The target is a phage tail collar domain-containing protein from Rhodospirillales.

Target sequence: MNRKKTRISLAAATLALGTGVSMFSAPAYACGEDTYLGSICAVAAKYCPSGFLPAQGQLLSTSQNQALYYLLGNTYGGDGQTTFALPDLRGRTVTGVGSGPGLTPVPLGQRRGQEGVTLTPAQVPTANGPLSSGNQAATQTVPTLPPQLGLTYCISTGGLFPPQP

Starting minibinder sequence: SESELSRILNRTLAGKGPDEPLSDKELDVFKDRLAREAAKKKAARMLIHIIRVLRKRGAPLSISSIKELIEVVERTANQ

Folding the sequences together gives this model.
């Protein structure tokens, strides 16, 4: 029978140490099922995973690929009525679209560049100055290709619609 | 289960073959019905816009092709 409490009040040390909650970034998956429709990714295999097609400029039916056609239109080819084309990335380097400062503008889907350049005789330096101008026997072709490694580029045909800003 | 958008499609265009091209009038009726019955759904608004763009391009639309679009927009909206 019978209680009594005594209160002792003074600064309690806060023991709320953080549990170390890590800020997990969502993993970025190349060629994953959650990829936005029309996304392009590279794989080291000879084939694209399910839900992707190789980006090889093939024509697709607009009626059988309406979601992808909505995104691409005929930007990469096709008649824009019954057919449209995928991008063709075989032997091509991807570059950014737009007008960078001091750079030539790049429209979406533009193809540019050459695998080699044919020099005129005047453009070929020697110890005795440029080669004499003349006939085609004095022209030279210079390759422009850096060292490269080919991978399979794939485009998503079954992903989510990308949100428009 | 079958989505609400797919149910609206089937009710609106009952009796059309699945691959039969839809007329402008039929598509307008379907879009109006989407706007009335599913206006709150993001997927319905996306579908209306996509149909509008594809129509401008002259792409033929059918029940089967719209059902494909419904799958994509609903998968997107459920994320």
């Amino acid at each position: 029978m019978n209680r009594k409490k005594t209160r002792i009040s003074l600064a309690a040390a806060t023991l709320a140490l953080g549990t170390g909650v890590s800020m997990f970034s969502a993993p970025a998956y190349a060629c994953g099922e959650d990829t936005y429709l029309g996304s392009i990714c590279a794989v080291a295999a000879k084939y694209c995973p399910s839900g992707f097609l190789p980006a090889q400029g093939q024509l697709l039916s607009t009626s059988q690929n309406q979601a992808l056609y909505y995104l691409l239109g005929n930007t990469y080819g096709g008649d824009g009525q019954t057919t449209f084309a995928l991008p063709d990335l075989r032997g091509r380097t991807v570059t950014g679209v737009g007008s960078g400062p001091g750079l030539t503008p790049v429209p979406l889907g533009q193809r540019r560049g050459q695998e080699g350049v044919t020099l005129t005789p005047a453009q070929v330096p020697t110890a005795n100055g440029p080669l004499s101008s003349g006939n085609q026997a004095a022209t030279q072709t210079v390759p422009t290709l850096p060292p490269q490694l080919g991978l399979t580029y794939c485009i998503s045909t079954g992903g989510l619609f990308p949100p428009q800003p | 289960s079958e989505s609400e958008l797919s149910r609206i499609l089937n009710r609106t265009l009952a009796g059309k073959g699945p691959d039969e091209p839809l007329s402008d009038k039929e598509l307008d009726v379907f879009k109006d019905r989407l706007a009335r019955e599913a206006a709150k759904k993001k997927a319905a608004r996306m579908l209306i816009h996509i149909i509008r763009v594809l129509r401008k391009r002259g792409a033929p639309l059918s029940i089967s092709s719209i059902k494909e679009l419904i799958e994509v927009v609903e998968r997107t909206a459920n994320q």

All structures and binding effects described here are computed rather than measured, and may be mistaken.

## Variant 1: H49K

Q: Is the H49K variant a poorer binder of the target than the starting sequence?

A: No, it is predicted to be a better binder. In helix 3 of the binder, His49 rests against the target's Tyr70 and hydrogen-bonds to it. Lys49 bonds to the target's Gln164 instead, while binder Ala59 loses its contact with target Tyr69. Lysine's long, flexible side chain may be better placed to reach a polar partner here. H49K is kept, and this variant becomes the parent sequence for the next mutations.

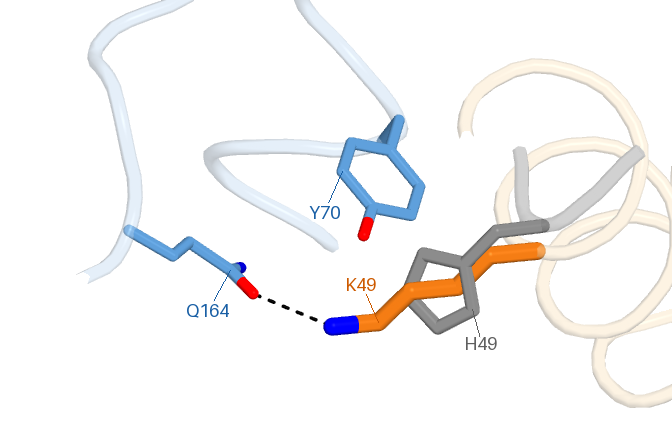
H49K beside target Tyr70 and Gln164, with the old side chain in gray, the new one in orange and target residues in blue. Each close-up shows one of several predicted models, with close polar atoms joined by dashes; the discussion ignores those that don't recur across predictions.

## Variant 2: R45A, K49H, I50T

Q: Are R45A, K49H and I50T together likely to hurt the interaction with the target?

A: Yes, they are predicted to hurt it badly. All three lie in binder helix 3, where Arg45 has no steady target contact, Lys49 bonds to target Gln164, and Ile50 lies against target Tyr70 and Phe161. The variant cannot be placed reliably on the target, so its contacts are unknown. K49H undoes the previous gain, and a smaller, polar threonine probably suits two aromatic rings poorly, but the effects cannot be separated. The parent sequence stays.

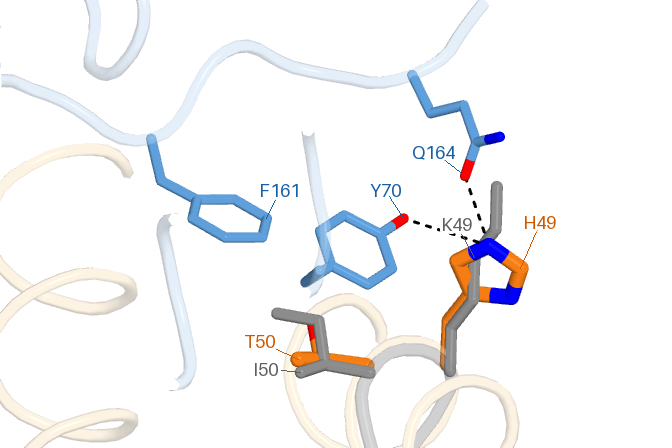
K49H and I50T with target Tyr70, Phe161 and Gln164.

## Variant 3: A39K, V53Y

Q: Would A39K with V53Y be a step backward for this binder?

A: Yes, predicted binding worsens. Binder Ala39, in helix 2, makes no lasting contact with the target, whereas Val53, in helix 3, sits against target Tyr70. No dependable arrangement of the new complex emerges. A bulky tyrosine may fit poorly where valine sat, although A39K could also contribute. Neither mutation is kept.

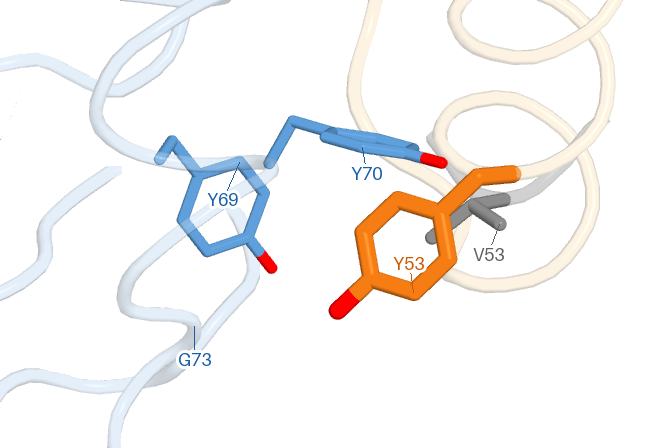
V53Y with target Tyr69, Tyr70 and Gly73.

## Variant 4: K49T, L54S, L61H

Q: Is complex formation favored or disfavored by K49T, L54S and L61H?

A: Strongly disfavored, according to the prediction. In the parent sequence, Lys49 bonds to target Gln164, Leu54 in helix 3 nestles among target Gln66, Tyr69 and Tyr70, and the loop residue Leu61 grazes target Gln66. The variant's position on the target is uncertain. Serine removes much of a hydrophobic side chain, threonine lacks lysine's reach, and histidine makes the loop more polar, so any of them could matter. All three are dropped.

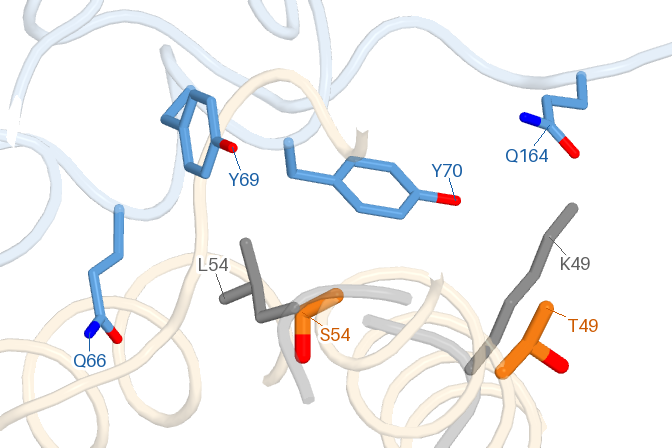
K49T and L54S, laid onto the parent's pose, with target Gln66, Tyr69, Tyr70 and Gln164.

## Variant 5: E68D, L69A

Q: Are E68D and L69A bad news for binding?

A: Yes, the prediction is bad news. In binder helix 4, Glu68 only brushes target Ser63 and Gln64, while Leu69 presses against target Gln66 and Ala67. Both side chains get shorter, and the modelled complex is too uncertain to read contacts from. Losing leucine's packing is a plausible cause, though it is not tested separately. The parent sequence is unchanged.

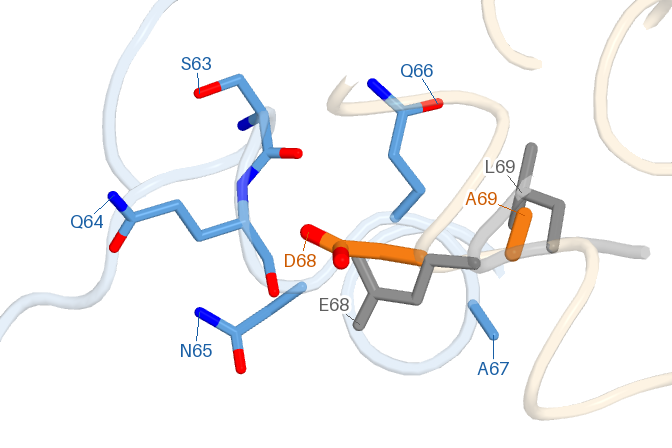
E68D and L69A with target Ser63, Gln64, Asn65, Gln66 and Ala67.

## Variant 6: E68R, Q79E

Q: Is the variant with E68R and Q79E a poorer binder than the parent sequence?

A: No, it is predicted to be about equivalent. Where binder Glu68 hardly reaches the target, Arg68 hydrogen-bonds to the backbone of target Ser63 and leans on target Gln64. At the binder's C-terminus, Glu79 gives up the contact Gln79 makes with target Leu160, and binder Val73 loses touch with target Phe161. The gains and losses may cancel. Neither mutation is carried forward.

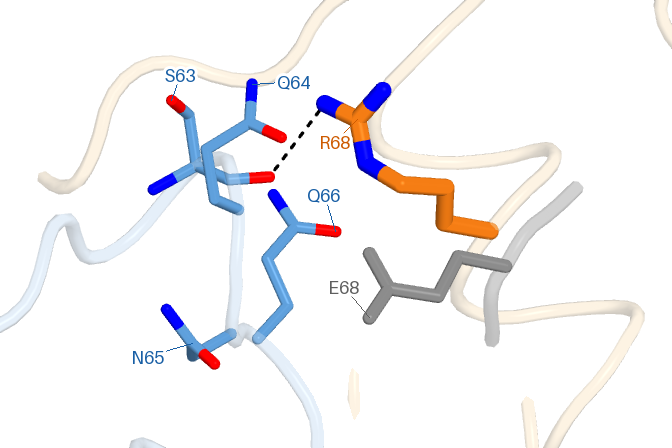
E68R with target Ser63, Gln64, Asn65 and Gln66.

## Variant 7: L13F

Q: Is L13F likely to hurt the interaction?

A: No, the modelled interaction stays about the same. Position 13 lies in binder helix 1, and neither leucine nor phenylalanine there touches the target consistently. That fits a swap of one hydrophobic residue for another outside the interface. The parent sequence retains Leu13.

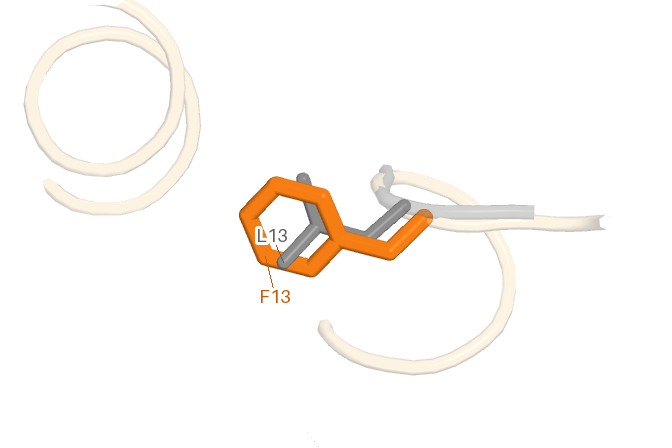
L13F, with no target residue close enough to be drawn.

## Variant 8: E68Q

Q: Would E68Q be a step backward for this binder?

A: No, in the prediction it is more like standing still. Glutamine removes the negative charge at binder position 68 while keeping a similar length. Glu68 skims target Ser63 and Gln64, and Gln68 adds only an equally faint touch on target Asn65. The mutation is not adopted here.

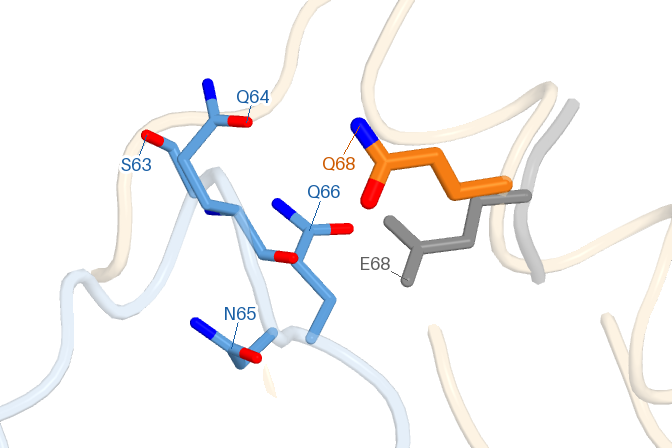
E68Q with target Ser63, Gln64, Asn65 and Gln66.

## Variant 9: V53Y

Q: Is complex formation favored or disfavored by V53Y alone?

A: It is predicted to be disfavored. Binder Val53 fits against target Tyr70, but with Tyr53 the binder finds no convincing placement. V53Y is therefore enough to cause a setback without A39K, perhaps because this spot suits a compact side chain better than a large ring. Val53 stays.

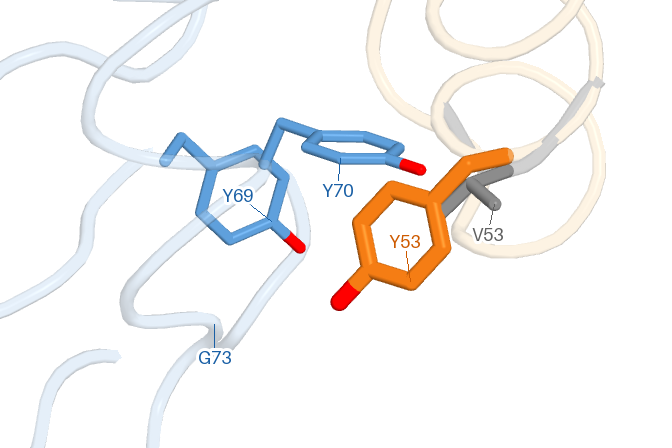
V53Y with target Tyr69, Tyr70 and Gly73.

## Variant 10: I50W, R57N, V73I

Q: Are I50W, R57N and V73I bad news for binding?

A: Yes, very bad news for predicted binding. Binder Ile50 contacts target Tyr70 and Phe161, and Val73 in helix 4 also meets that phenylalanine. Arg57, in binder helix 3, lies along target Tyr69, hydrogen-bonds to the backbone of target Tyr69 and Tyr70, and uses its own backbone to bond to target Gln81. The variant yields no trustworthy complex. Asparagine may be too short to replace arginine, and the other two mutations may crowd the aromatic patch, but none can be singled out. All are discarded.

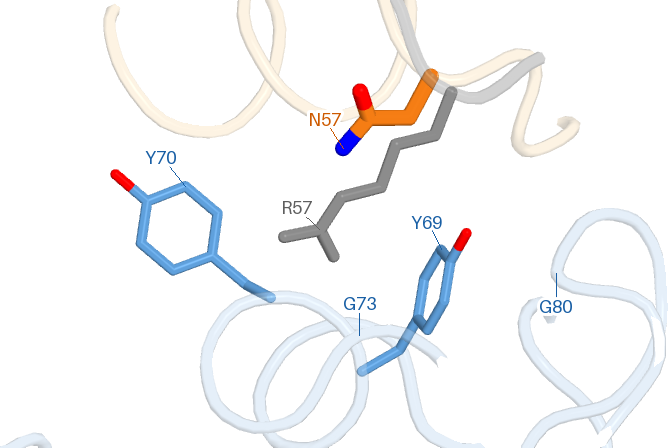
R57N with target Tyr69, Tyr70, Gly73 and Gly80.

## Variant 11: L54F, R57L, R75E

Q: Is the variant with L54F, R57L and R75E a poorer binder than the parent sequence?

A: Yes, it is predicted to be a far poorer binder. Its placement is unresolved, so the clues come from the parent's contacts. Phenylalanine adds bulk where binder Leu54 meets target Gln66, Tyr69 and Tyr70. Leucine cannot make the side-chain hydrogen bonds of binder Arg57. In helix 4, Arg75 touches target Leu160 and bonds to the backbone of target Gly158 and Gly159, and glutamate cannot donate such bonds. Any of these could contribute, and the parent sequence stands.

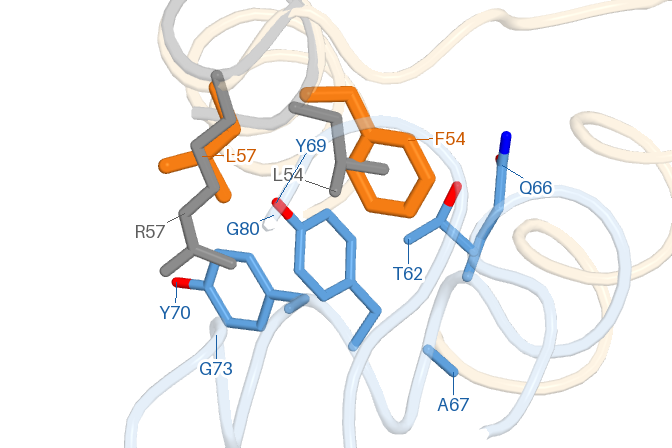
R57L and L54F, laid onto the parent's pose, with target Thr62, Gln66, Ala67, Tyr69, Tyr70, Gly73 and Gly80.

## Variant 12: L54I, E68Q

Q: Are L54I and E68Q likely to hurt the interaction?

A: No, they are expected to help a great deal. Binder Leu54 touches target Gln66, Tyr69 and Tyr70, whereas Ile54 keeps only Tyr69. Binder Gln68 goes well beyond glutamate's faint contacts, bonding to the backbone of target Ser63 and Gln66 and resting on target Gln64. The binder's loop residue Ala59 also settles against target Tyr69 and Gln81.

Since E68Q alone changes little, the gain appears to need L54I, either by itself or in combination. Isoleucine branches closer to the backbone, which may let the binder sit so that the glutamine amide reaches its partners. Both mutations enter the parent sequence.

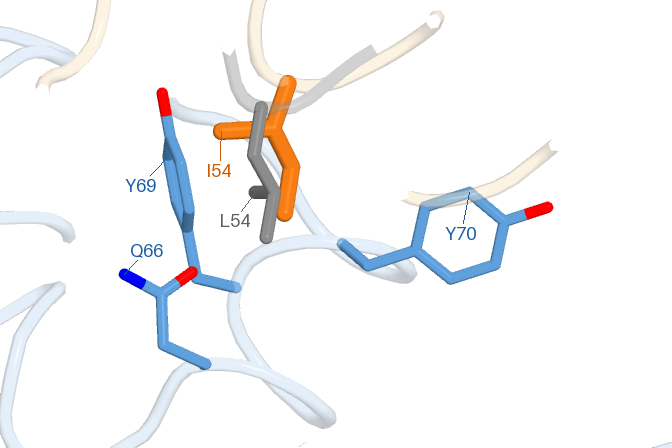
L54I with target Gln66, Tyr69 and Tyr70.

## Variant 13: L13F, K67L, E74D

Q: Would L13F, K67L and E74D be a step backward for this binder?

A: No, they are a predicted step forward. Binder position 13 in helix 1 and positions 67 and 74 in helix 4 have no steady target contact before or after. Elsewhere, binder Gln68 gains packing against target Gln66, and binder Arg75 loses it against target Leu160. These shifts do not clearly explain the improvement, and no single mutation can be credited. All three join the parent sequence.

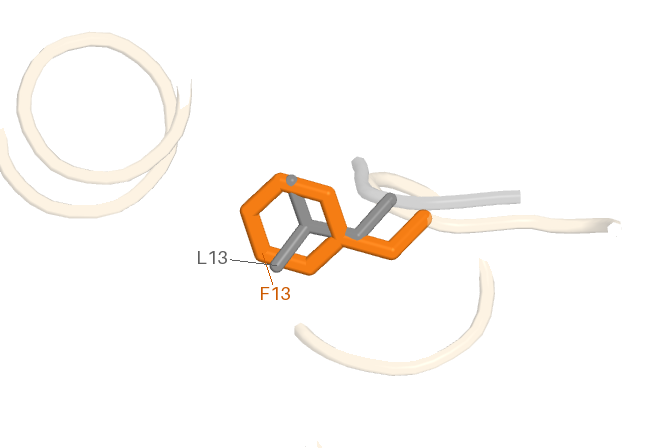
L13F, with no target residue near enough to show.

## Variant 14: L61T

Q: Is complex formation favored or disfavored by L61T?

A: It is computed to be strongly disfavored. In the binder's loop, Leu61 only grazes target Gln66, while Thr61 sits against it. Binder Ile54, Ser65 and Arg75 also gain contacts, with target Gln66, Ser63 and Leu160 respectively. However, binder Gln68 loses its hydrogen bonds to the backbone of target Ser63 and Gln66, and the backbone of binder Ala59 loses its bond to target Gln81. The smaller, polar threonine may reshape the loop, and the added packing apparently cannot make up for those bonds. Leu61 stays.

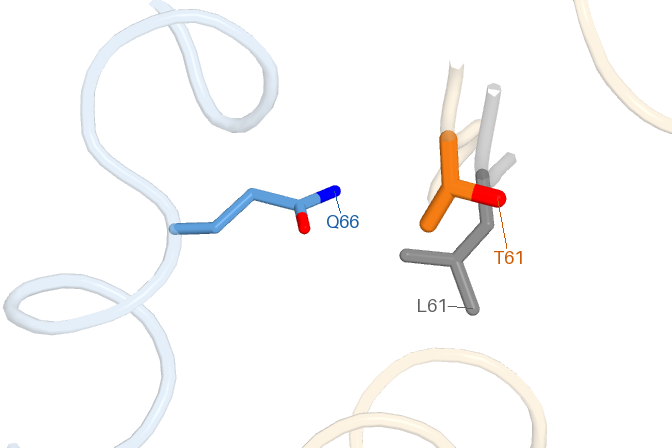
L61T with target Gln66.

## Variant 15: V53Y, L61T

Q: Are V53Y and L61T together bad news for binding?

A: Yes, the prediction is very bad news. Binder Tyr53 touches target Tyr69 as well as valine's partner, Tyr70, and binder Thr61 now hydrogen-bonds to target Gln66. Binder Ile54, Pro60 and Ser65 pick up contacts with target Gln66, Thr82 and Ser63 respectively. Yet binder Arg57 loses its bonds to the backbone of target Tyr69 and Tyr70, along with its packing against the latter, which may outweigh the additions. Neither mutation is kept.

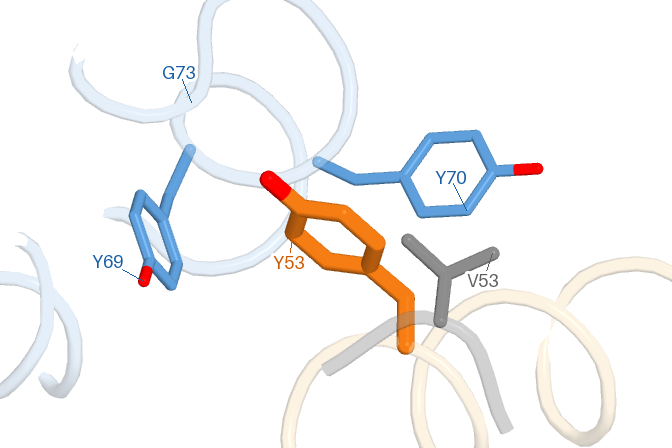
V53Y with target Tyr69, Tyr70 and Gly73.

## Variant 16: V53Y

Q: Is the V53Y variant a poorer binder than the current parent sequence?

A: Yes, a far poorer one by prediction. Binder Tyr53 still lies against target Tyr70, as valine does, and binder Ile54 gains contact with target Gln66. Binder Arg57 again loses its bonds to the backbone of target Tyr69 and Tyr70. It also stops packing against target Tyr69, and bonds instead to the side chains of that residue and target Asn74. With L61T absent, this suggests that the large ring itself displaces the arginine. The parent sequence is retained.

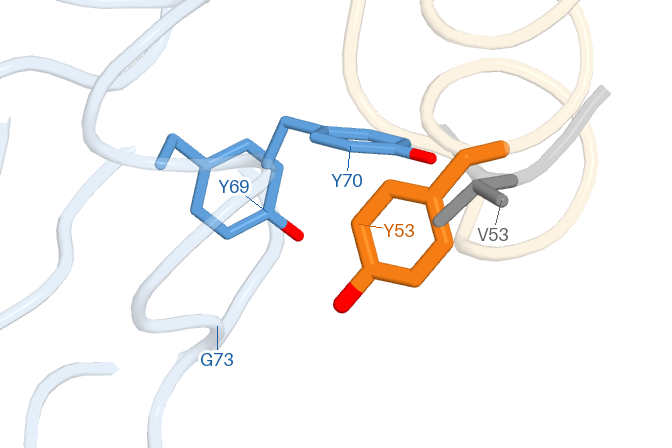
V53Y with target Tyr69, Tyr70 and Gly73.

## The final design

The best design is variant 13, which is predicted to bind far better than the start. It carries L13F, H49K, L54I, K67L, E68Q and E74D.

Final sequence: SESELSRILNRTFAGKGPDEPLSDKELDVFKDRLAREAAKKKAARMLIKIIRVIRKRGAPLSISSILQLIEVVDRTANQ

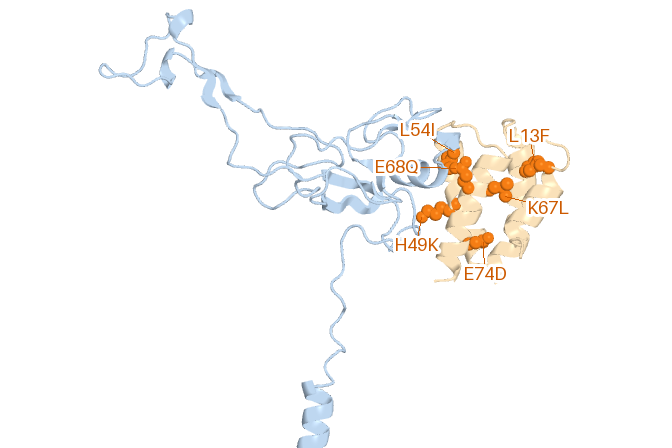
The whole final complex, with the target in pale blue, the binder in pale orange and side chains that differ from the start as orange spheres.

## What this target wants from a binder

The predictions favor aliphatic side chains against the target's aromatic residues. Binder Ile50, Val53 and Ile54 cover target Tyr69 and Tyr70, while binder Ile50, Val72, Val73 and Thr76 gather around target Phe161. Binder Leu69 adds packing against target Gln66 and Ala67.

Around this patch, they favor long polar side chains that can donate hydrogen bonds, especially to the target's backbone. Binder Arg57 reaches the backbone of target Tyr69 and Tyr70, Gln68 that of target Ser63 and Gln66, and Arg75 that of target Gly159. The glutamine forms its bonds only in variants with binder Ile54. At binder position 49, lysine reaching target Gln164 is preferred to histidine.

The predictions argue against tyrosine at binder position 53 and threonine at 61, each harmful alone. Less certainly, because the mutations come in groups, they discourage replacing binder Arg57, shortening Leu69, or putting small polar or large aromatic residues at 50 and 54. Extra contact is not favored when it comes at the cost of hydrogen bonds to the target's backbone around Ser63 to Tyr70.